# Tuning a minibinder against ribosome-binding factor A

The target is ribosome-binding factor A from Bacteroidota: MSIAVTCSPMTGSTRQQRVAKLIQKEMSDIFQRDRRGLLDNAFLSIAEVRVSPDLSVAKLYISMMLVKDKQALLAKINDHKKEFRKLLGDKVGKQLRIVPEIVFYVDEVEENAQKLDDIINNLNIPPTE

The starting design is an 81-residue minibinder: MSEEDREFLEELKEKYFSYIIMAEETARVFMDIIASKLEKTKDPKERERLLREAREVYRKYKEIKYRLEKKYRKIKRALAQ

The binder's two helices lie across a mixed site. The target presents hydrophobic loop residues (Phe43, Met65, Leu66), a strand running from Ser45 to Glu48, and helical surfaces around Gln32 and from Val109 to Leu123.

All structures and binding effects described here are computed, and none was measured in a laboratory. Every swap is in the binder, and each mutant is compared with the template, the best design up to that point.

## 1. Glu63→Ile

Glu63, on the binder's second helix, rests against target Leu66. The swap is predicted to be advantageous, and this mutant becomes the template. Isoleucine keeps the contact, probably giving the leucine a more suitable neighbor than a charged carboxylate.

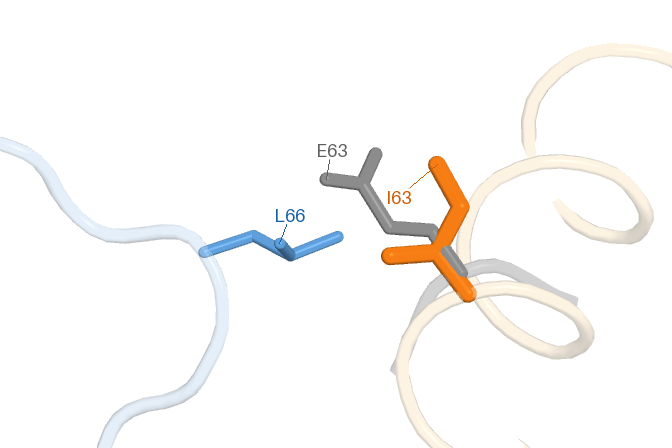
Glu63→Ile beside target Leu66, with the old side chain gray, the new one orange and target residues blue. Here and below, any dashes link polar atoms that lie close in one sampled model; the description keeps to bonds found in a majority of the models.

## 2. Glu7→Lys + Val29→Phe

Both sit on the first helix, where Glu7 has no consistent target contact and Val29 meets target Gln32. The mutant is a poorer predicted binder and is dropped. No reliable pose emerges. Phenylalanine may be too bulky, but the charge reversal could also contribute.

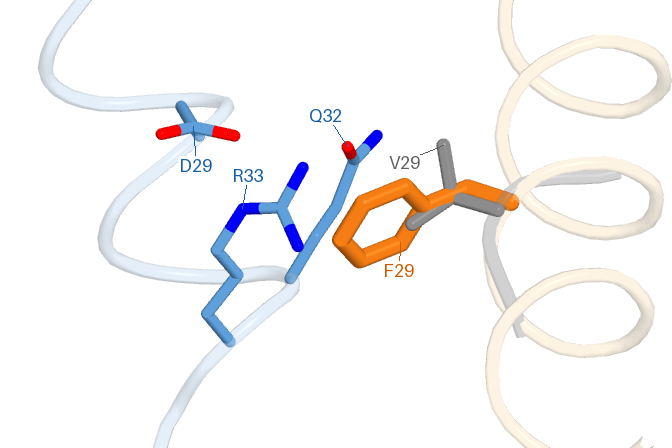
Val29→Phe overlaid on the earlier design's pose, with target Asp29, Gln32 and Arg33.

## 3. Thr26→Asp

Thr26, on the first helix, hydrogen-bonds to target Gln32 and touches target Phe43. The calculation disfavors the swap, so threonine stays. The mutant cannot be placed with confidence, leaving no contacts to explain the result.

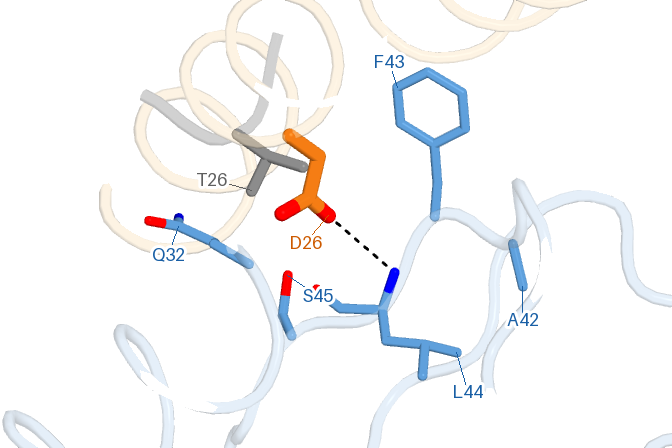
Thr26→Asp near target Gln32, Phe43 and Ser45.

## 4. Lys71→Tyr

Lys71, on the second helix, only grazes target Ala113, Leu116 and Asp117. The mutant is predicted to bind more tightly and takes over as template. Tyrosine settles against Ala113 and Leu116, its ring probably covering this nonpolar patch better than lysine did. Elsewhere, binder Glu53 gains a hydrogen bond to target Asn41.

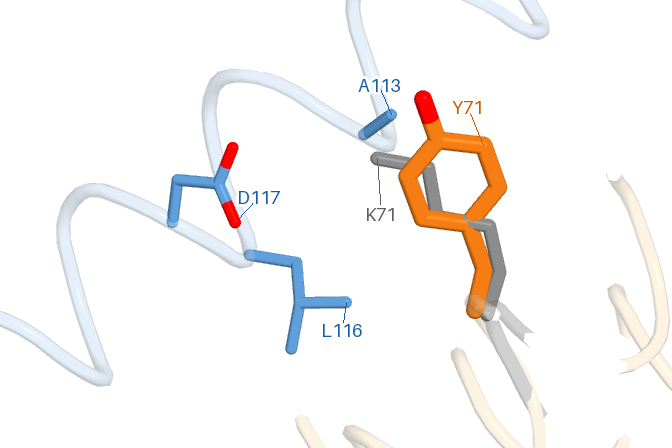
Lys71→Tyr with target Ala113, Leu116 and Asp117.

## 5. Ala27→Asp + Lys60→Glu

Ala27 and Lys60 reach target Phe43 from different helices, and Lys60 also touches target Leu66. The pair is predicted to be severely damaging and is discarded. No dependable pose remains. Two carboxylates beside a hydrophobic loop are plausibly costly, though their effects cannot be separated.

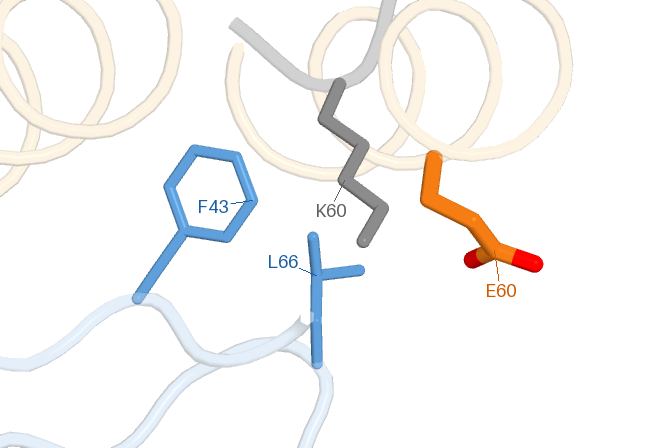
Lys60→Glu with target Phe43 and Leu66.

## 6. Met22→Ile

Met22, on the first helix, lies against target Ser45. This mutant is predicted to bind more weakly, so the template is unchanged. Isoleucine still reaches Ser45, but contacts lapse between binder Leu12 and target Leu116, and between binder Phe30 and target Ala42. The branched side chain may seat the helix differently in these surroundings.

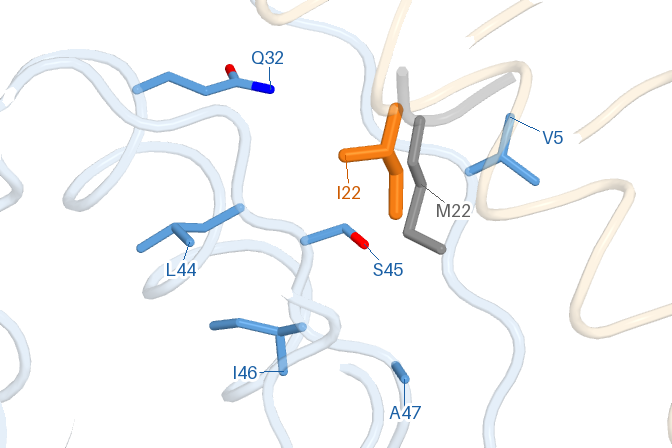
Met22→Ile beside target Ser45, Ile46 and Ala47.

## 7. Tyr19→Arg + Met22→Ile

Tyr19, a turn from Met22, touches target Met65 and Val109 and hydrogen-bonds to target Asp107, while Met22 meets target Ser45. The double mutant is a better predicted binder, and both swaps enter the template.

Arg19 forms salt bridges with target Glu48 and Asp107 and lies against target Ala47 and Val109. Ile22 now meets Ala47 too, and binder Thr26 hydrogen-bonds to Ser45. Since Ile22 alone was disfavored, the gain probably comes from arginine complementing the acidic patch, or from the two swaps cooperating.

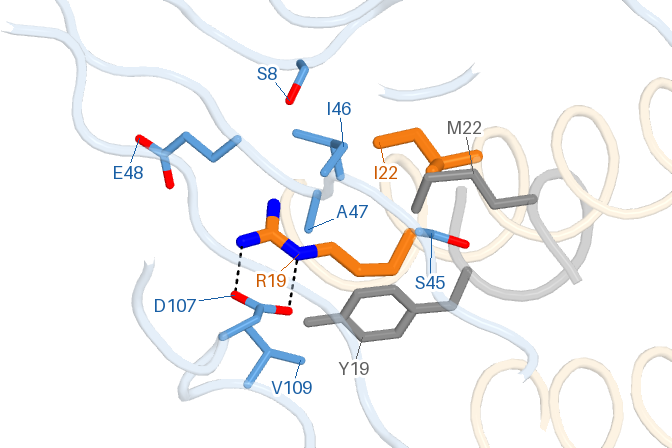
Tyr19→Arg + Met22→Ile with target Ser45, Ala47, Glu48, Asp107 and Val109.

## 8. Ile33→Glu

Ile33, on the first helix, leans on target Gln32 and Arg33. The swap is disfavored by the calculation and left behind. Glutamate merely brushes the arginine and forms no salt bridge, so it seems to give up packing for nothing in return.

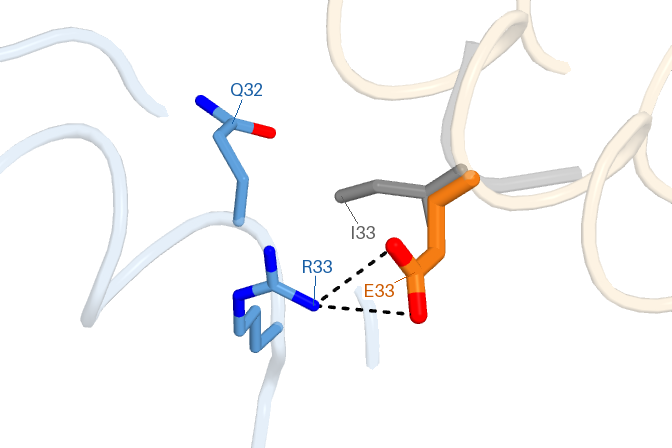
Ile33→Glu with target Gln32 and Arg33.

## 9. Phe8→Tyr

Phe8, early in the first helix, contacts target Ile119. The swap is predicted to be tolerated, with essentially no change, and the template keeps phenylalanine. Tyrosine makes the same contact, and its hydroxyl apparently adds little.

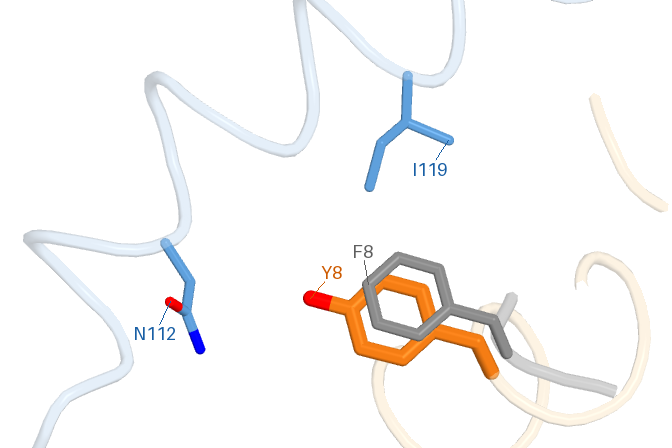
Phe8→Tyr with target Asn112 and Ile119.

## 10. Thr26→Asp

In the present template, Thr26 touches target Phe43 and hydrogen-bonds to target Ser45. The calculation favors the swap, and Asp26 is carried forward. It keeps both interactions and adds contact with target Gln32, while binder Val57 replaces binder Phe30 against Phe43.

The same swap was disfavored in mutant 3. The intervening changes may have positioned residue 26 where a carboxylate can accept the serine's hydrogen bond. A swap can be worth retesting once its neighbors change.

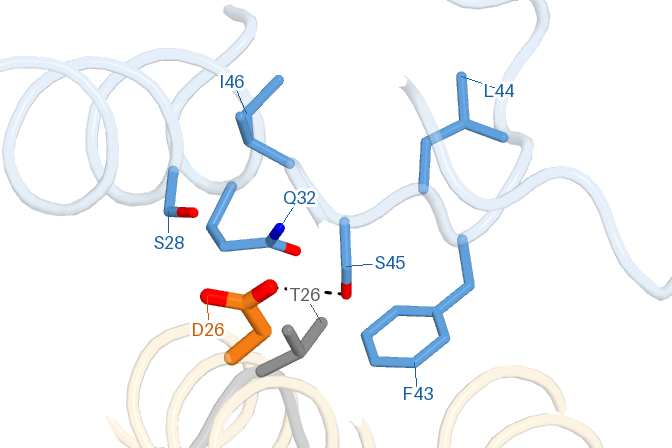
Thr26→Asp with target Gln32, Phe43 and Ser45.

## 11. Ala23→Lys + Lys42→Ser

Ala23, on the first helix, is just within reach of target Phe43 and Ser45, while Lys42, in the binder's loop, has no lasting target contact. The mutant is a far poorer predicted binder and is set aside. Its pose is uncertain. Lysine may not fit the space alanine occupies, though the loop swap could also matter.

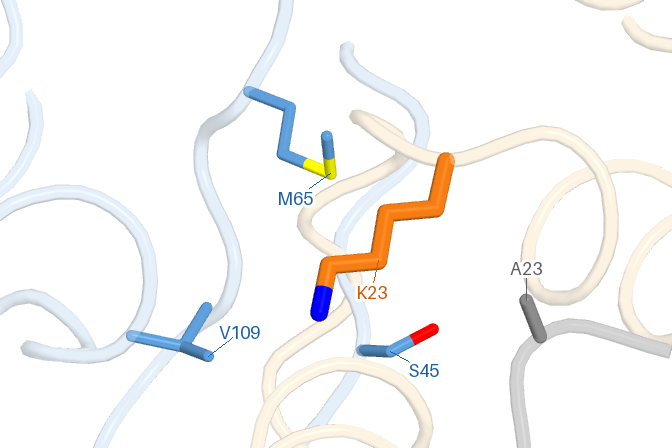
Ala23→Lys overlaid on the earlier design's pose, with target Ser45, Met65 and Val109.

## 12. Asp26→Asn

Asp26 touches target Gln32 and Phe43 and hydrogen-bonds to target Ser45. Weaker binding is predicted for the mutant, so aspartate remains. Asparagine hydrogen-bonds to Gln32 and the backbone of target Leu44, but only packs against Ser45. The charged acceptor's bond to the serine may be worth more than these replacements.

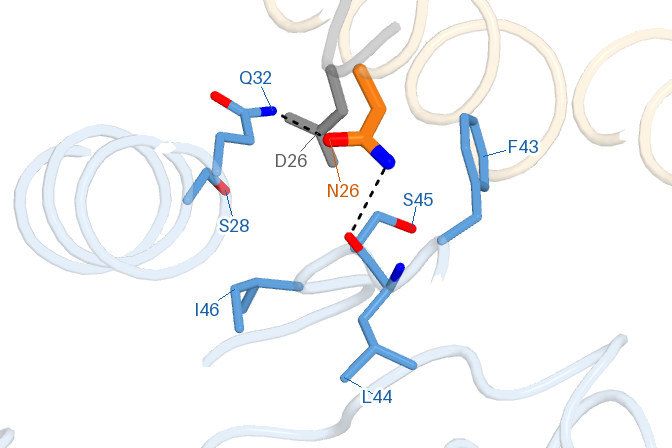
Asp26→Asn with target Gln32, Phe43, Leu44 and Ser45.

## 13. Ile33→Gln

Ile33 covers parts of target Gln32 and Arg33. The mutant is a poorer predicted binder and is not kept. Glutamine retains only the Arg33 contact, and new contacts elsewhere do not compensate. Taken with the glutamate result, this suggests that nonpolar packing suits the position.

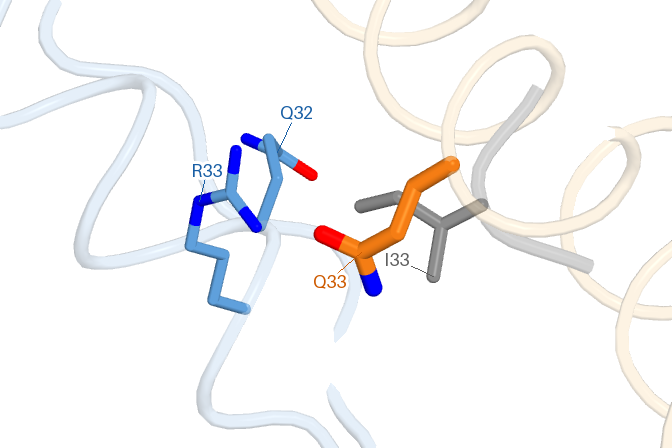
Ile33→Gln with target Gln32 and Arg33.

## 14. Arg67→His

Arg67, on the second helix, lies against target Met65, hydrogen-bonds to its backbone and forms a salt bridge with target Glu110. The swap is predicted to be tolerated, leaving binding about level, and arginine stays. Histidine loses both polar interactions and scarcely reaches Met65, so the contacts do not explain the neutral result.

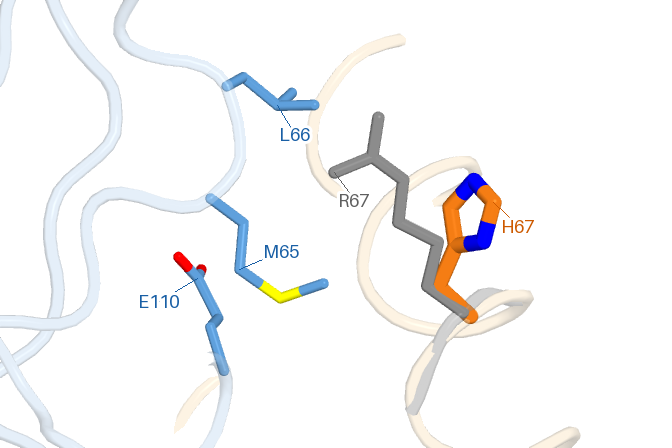
Arg67→His with target Met65, Leu66 and Glu110.

## 15. Ala23→Lys + Lys37→Glu

Ala23 lightly touches target Phe43 and Ser45, and Lys37, farther along the helix, has no regular target partner. The calculation strongly disfavors the pair, and neither swap is adopted. No trustworthy pose is found. Lys23 is shared with mutant 11, making crowding there the likeliest cause, although it is never tested alone.

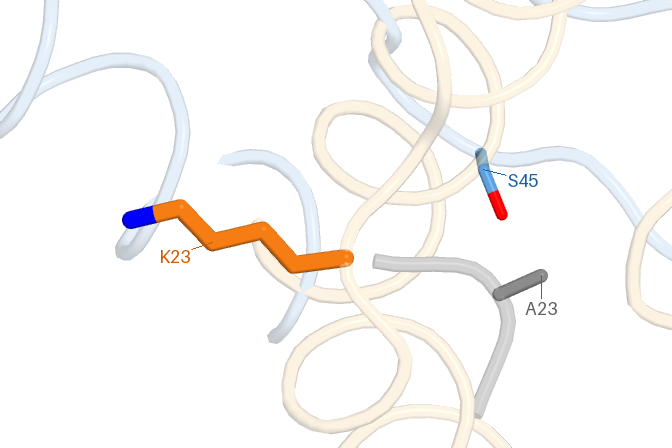
Ala23→Lys overlaid on the earlier design's pose, beside target Ser45.

## 16. Ile63→Tyr + Arg67→Asp

Ile63 rests on target Leu66, and Arg67 engages target Met65 and Glu110. This mutant is predicted to bind much more weakly, so the template stands. Tyrosine hardly reaches Leu66, and aspartate keeps only the packing on Met65. Because histidine was tolerated, losing arginine's polar bonds seems an insufficient explanation. Repulsion from Glu110, poorer packing at position 63, or both may be responsible.

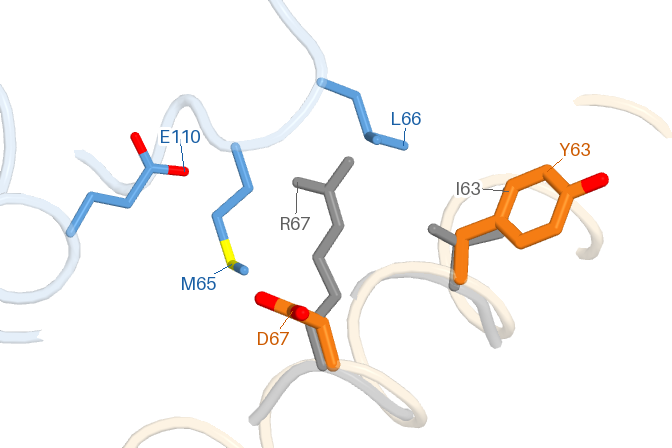
Ile63→Tyr + Arg67→Asp with target Met65, Leu66 and Glu110.

## 17. Leu12→Met + Asp26→Lys

Leu12, on the first helix, contacts target Asn112 and Leu116, while Asp26 sits against target Gln32 and Phe43 and bonds to target Ser45. The pair is predicted to be damaging and is dropped. Methionine keeps only Leu116. Lysine hydrogen-bonds to Gln32 and the backbone of target Leu44 but loses Ser45, and binder Ile33 loses its contacts. Either swap could account for the decline.

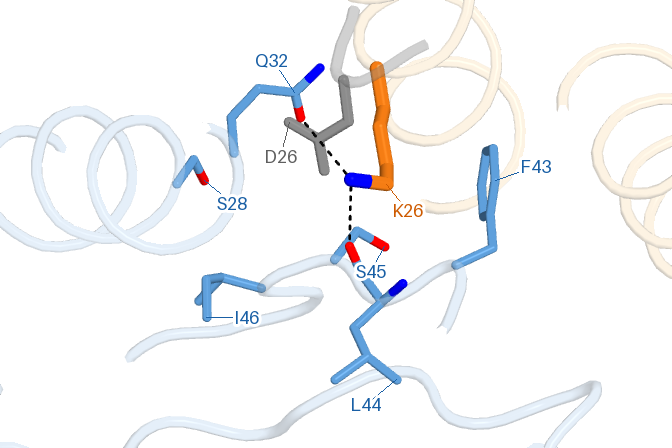
Asp26→Lys with target Gln32, Phe43, Leu44 and Ser45.

## 18. Asp26→Ile

Asp26 combines its hydrogen bond to target Ser45 with packing on target Gln32 and Phe43. The mutant is a much poorer predicted binder, and aspartate is retained. Isoleucine preserves the packing but has no side-chain hydrogen bond to offer. The pose shifts, and binder Arg19 loses target Ala47 and Glu48, suggesting that a polar residue at position 26 helps hold the helix in place.

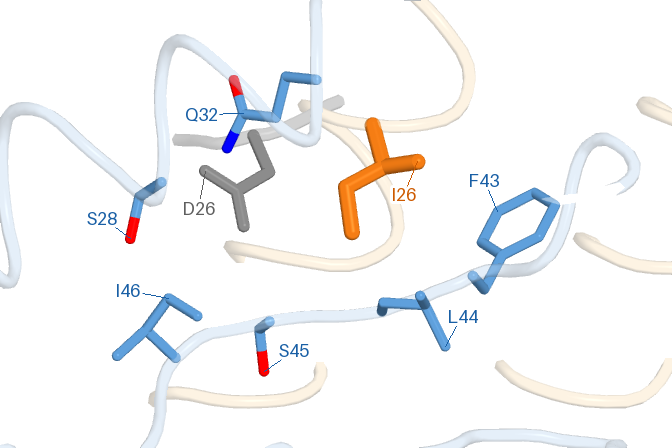
Asp26→Ile with target Gln32, Phe43 and Ser45.

## The resulting design

The best design is mutant 10: MSEEDREFLEELKEKYFSRIIIAEEDARVFMDIIASKLEKTKDPKERERLLREAREVYRKYKIIKYRLEKYYRKIKRALAQ

It carries Tyr19→Arg + Met22→Ile + Thr26→Asp + Glu63→Ile + Lys71→Tyr. It is a far better predicted binder than the starting design, with a confidently modelled interface.

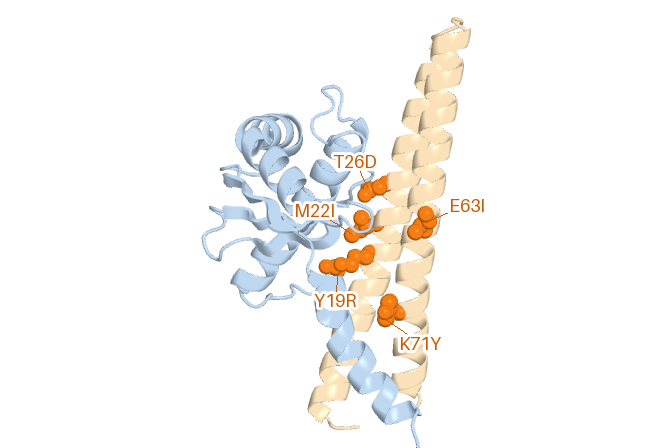
The final complex, with the target pale blue, the binder pale orange and side chains that differ from the start as orange spheres.

## What this target wants from a binder

The predictions favor nonpolar cover over two regions. Binder Val57, Lys60, Tyr61, Ile63, Ile64 and Leu68 surround target Phe43, Met65 and Leu66, with isoleucine preferred to glutamate at 63. Binder Phe8, Leu9, Leu12, Tyr71 and Ile75 line the target helix around Leu116 and Ile119, where either tested ring serves at 8 and tyrosine improves on lysine at 71. At position 33, isoleucine is preferred to both polar alternatives.

They also favor well-placed charges: Arg19, accompanied by Ile22, between target Glu48 and Asp107, and in that setting Asp26 bonded to target Ser45. Position 67 accepts arginine or histidine.

The predictions argue against a purely hydrophobic residue at 26. Less certainly, since these swaps came in pairs, they discourage a long side chain at 23, a large ring at 29 or 63, and acids at 27, 60 or 67.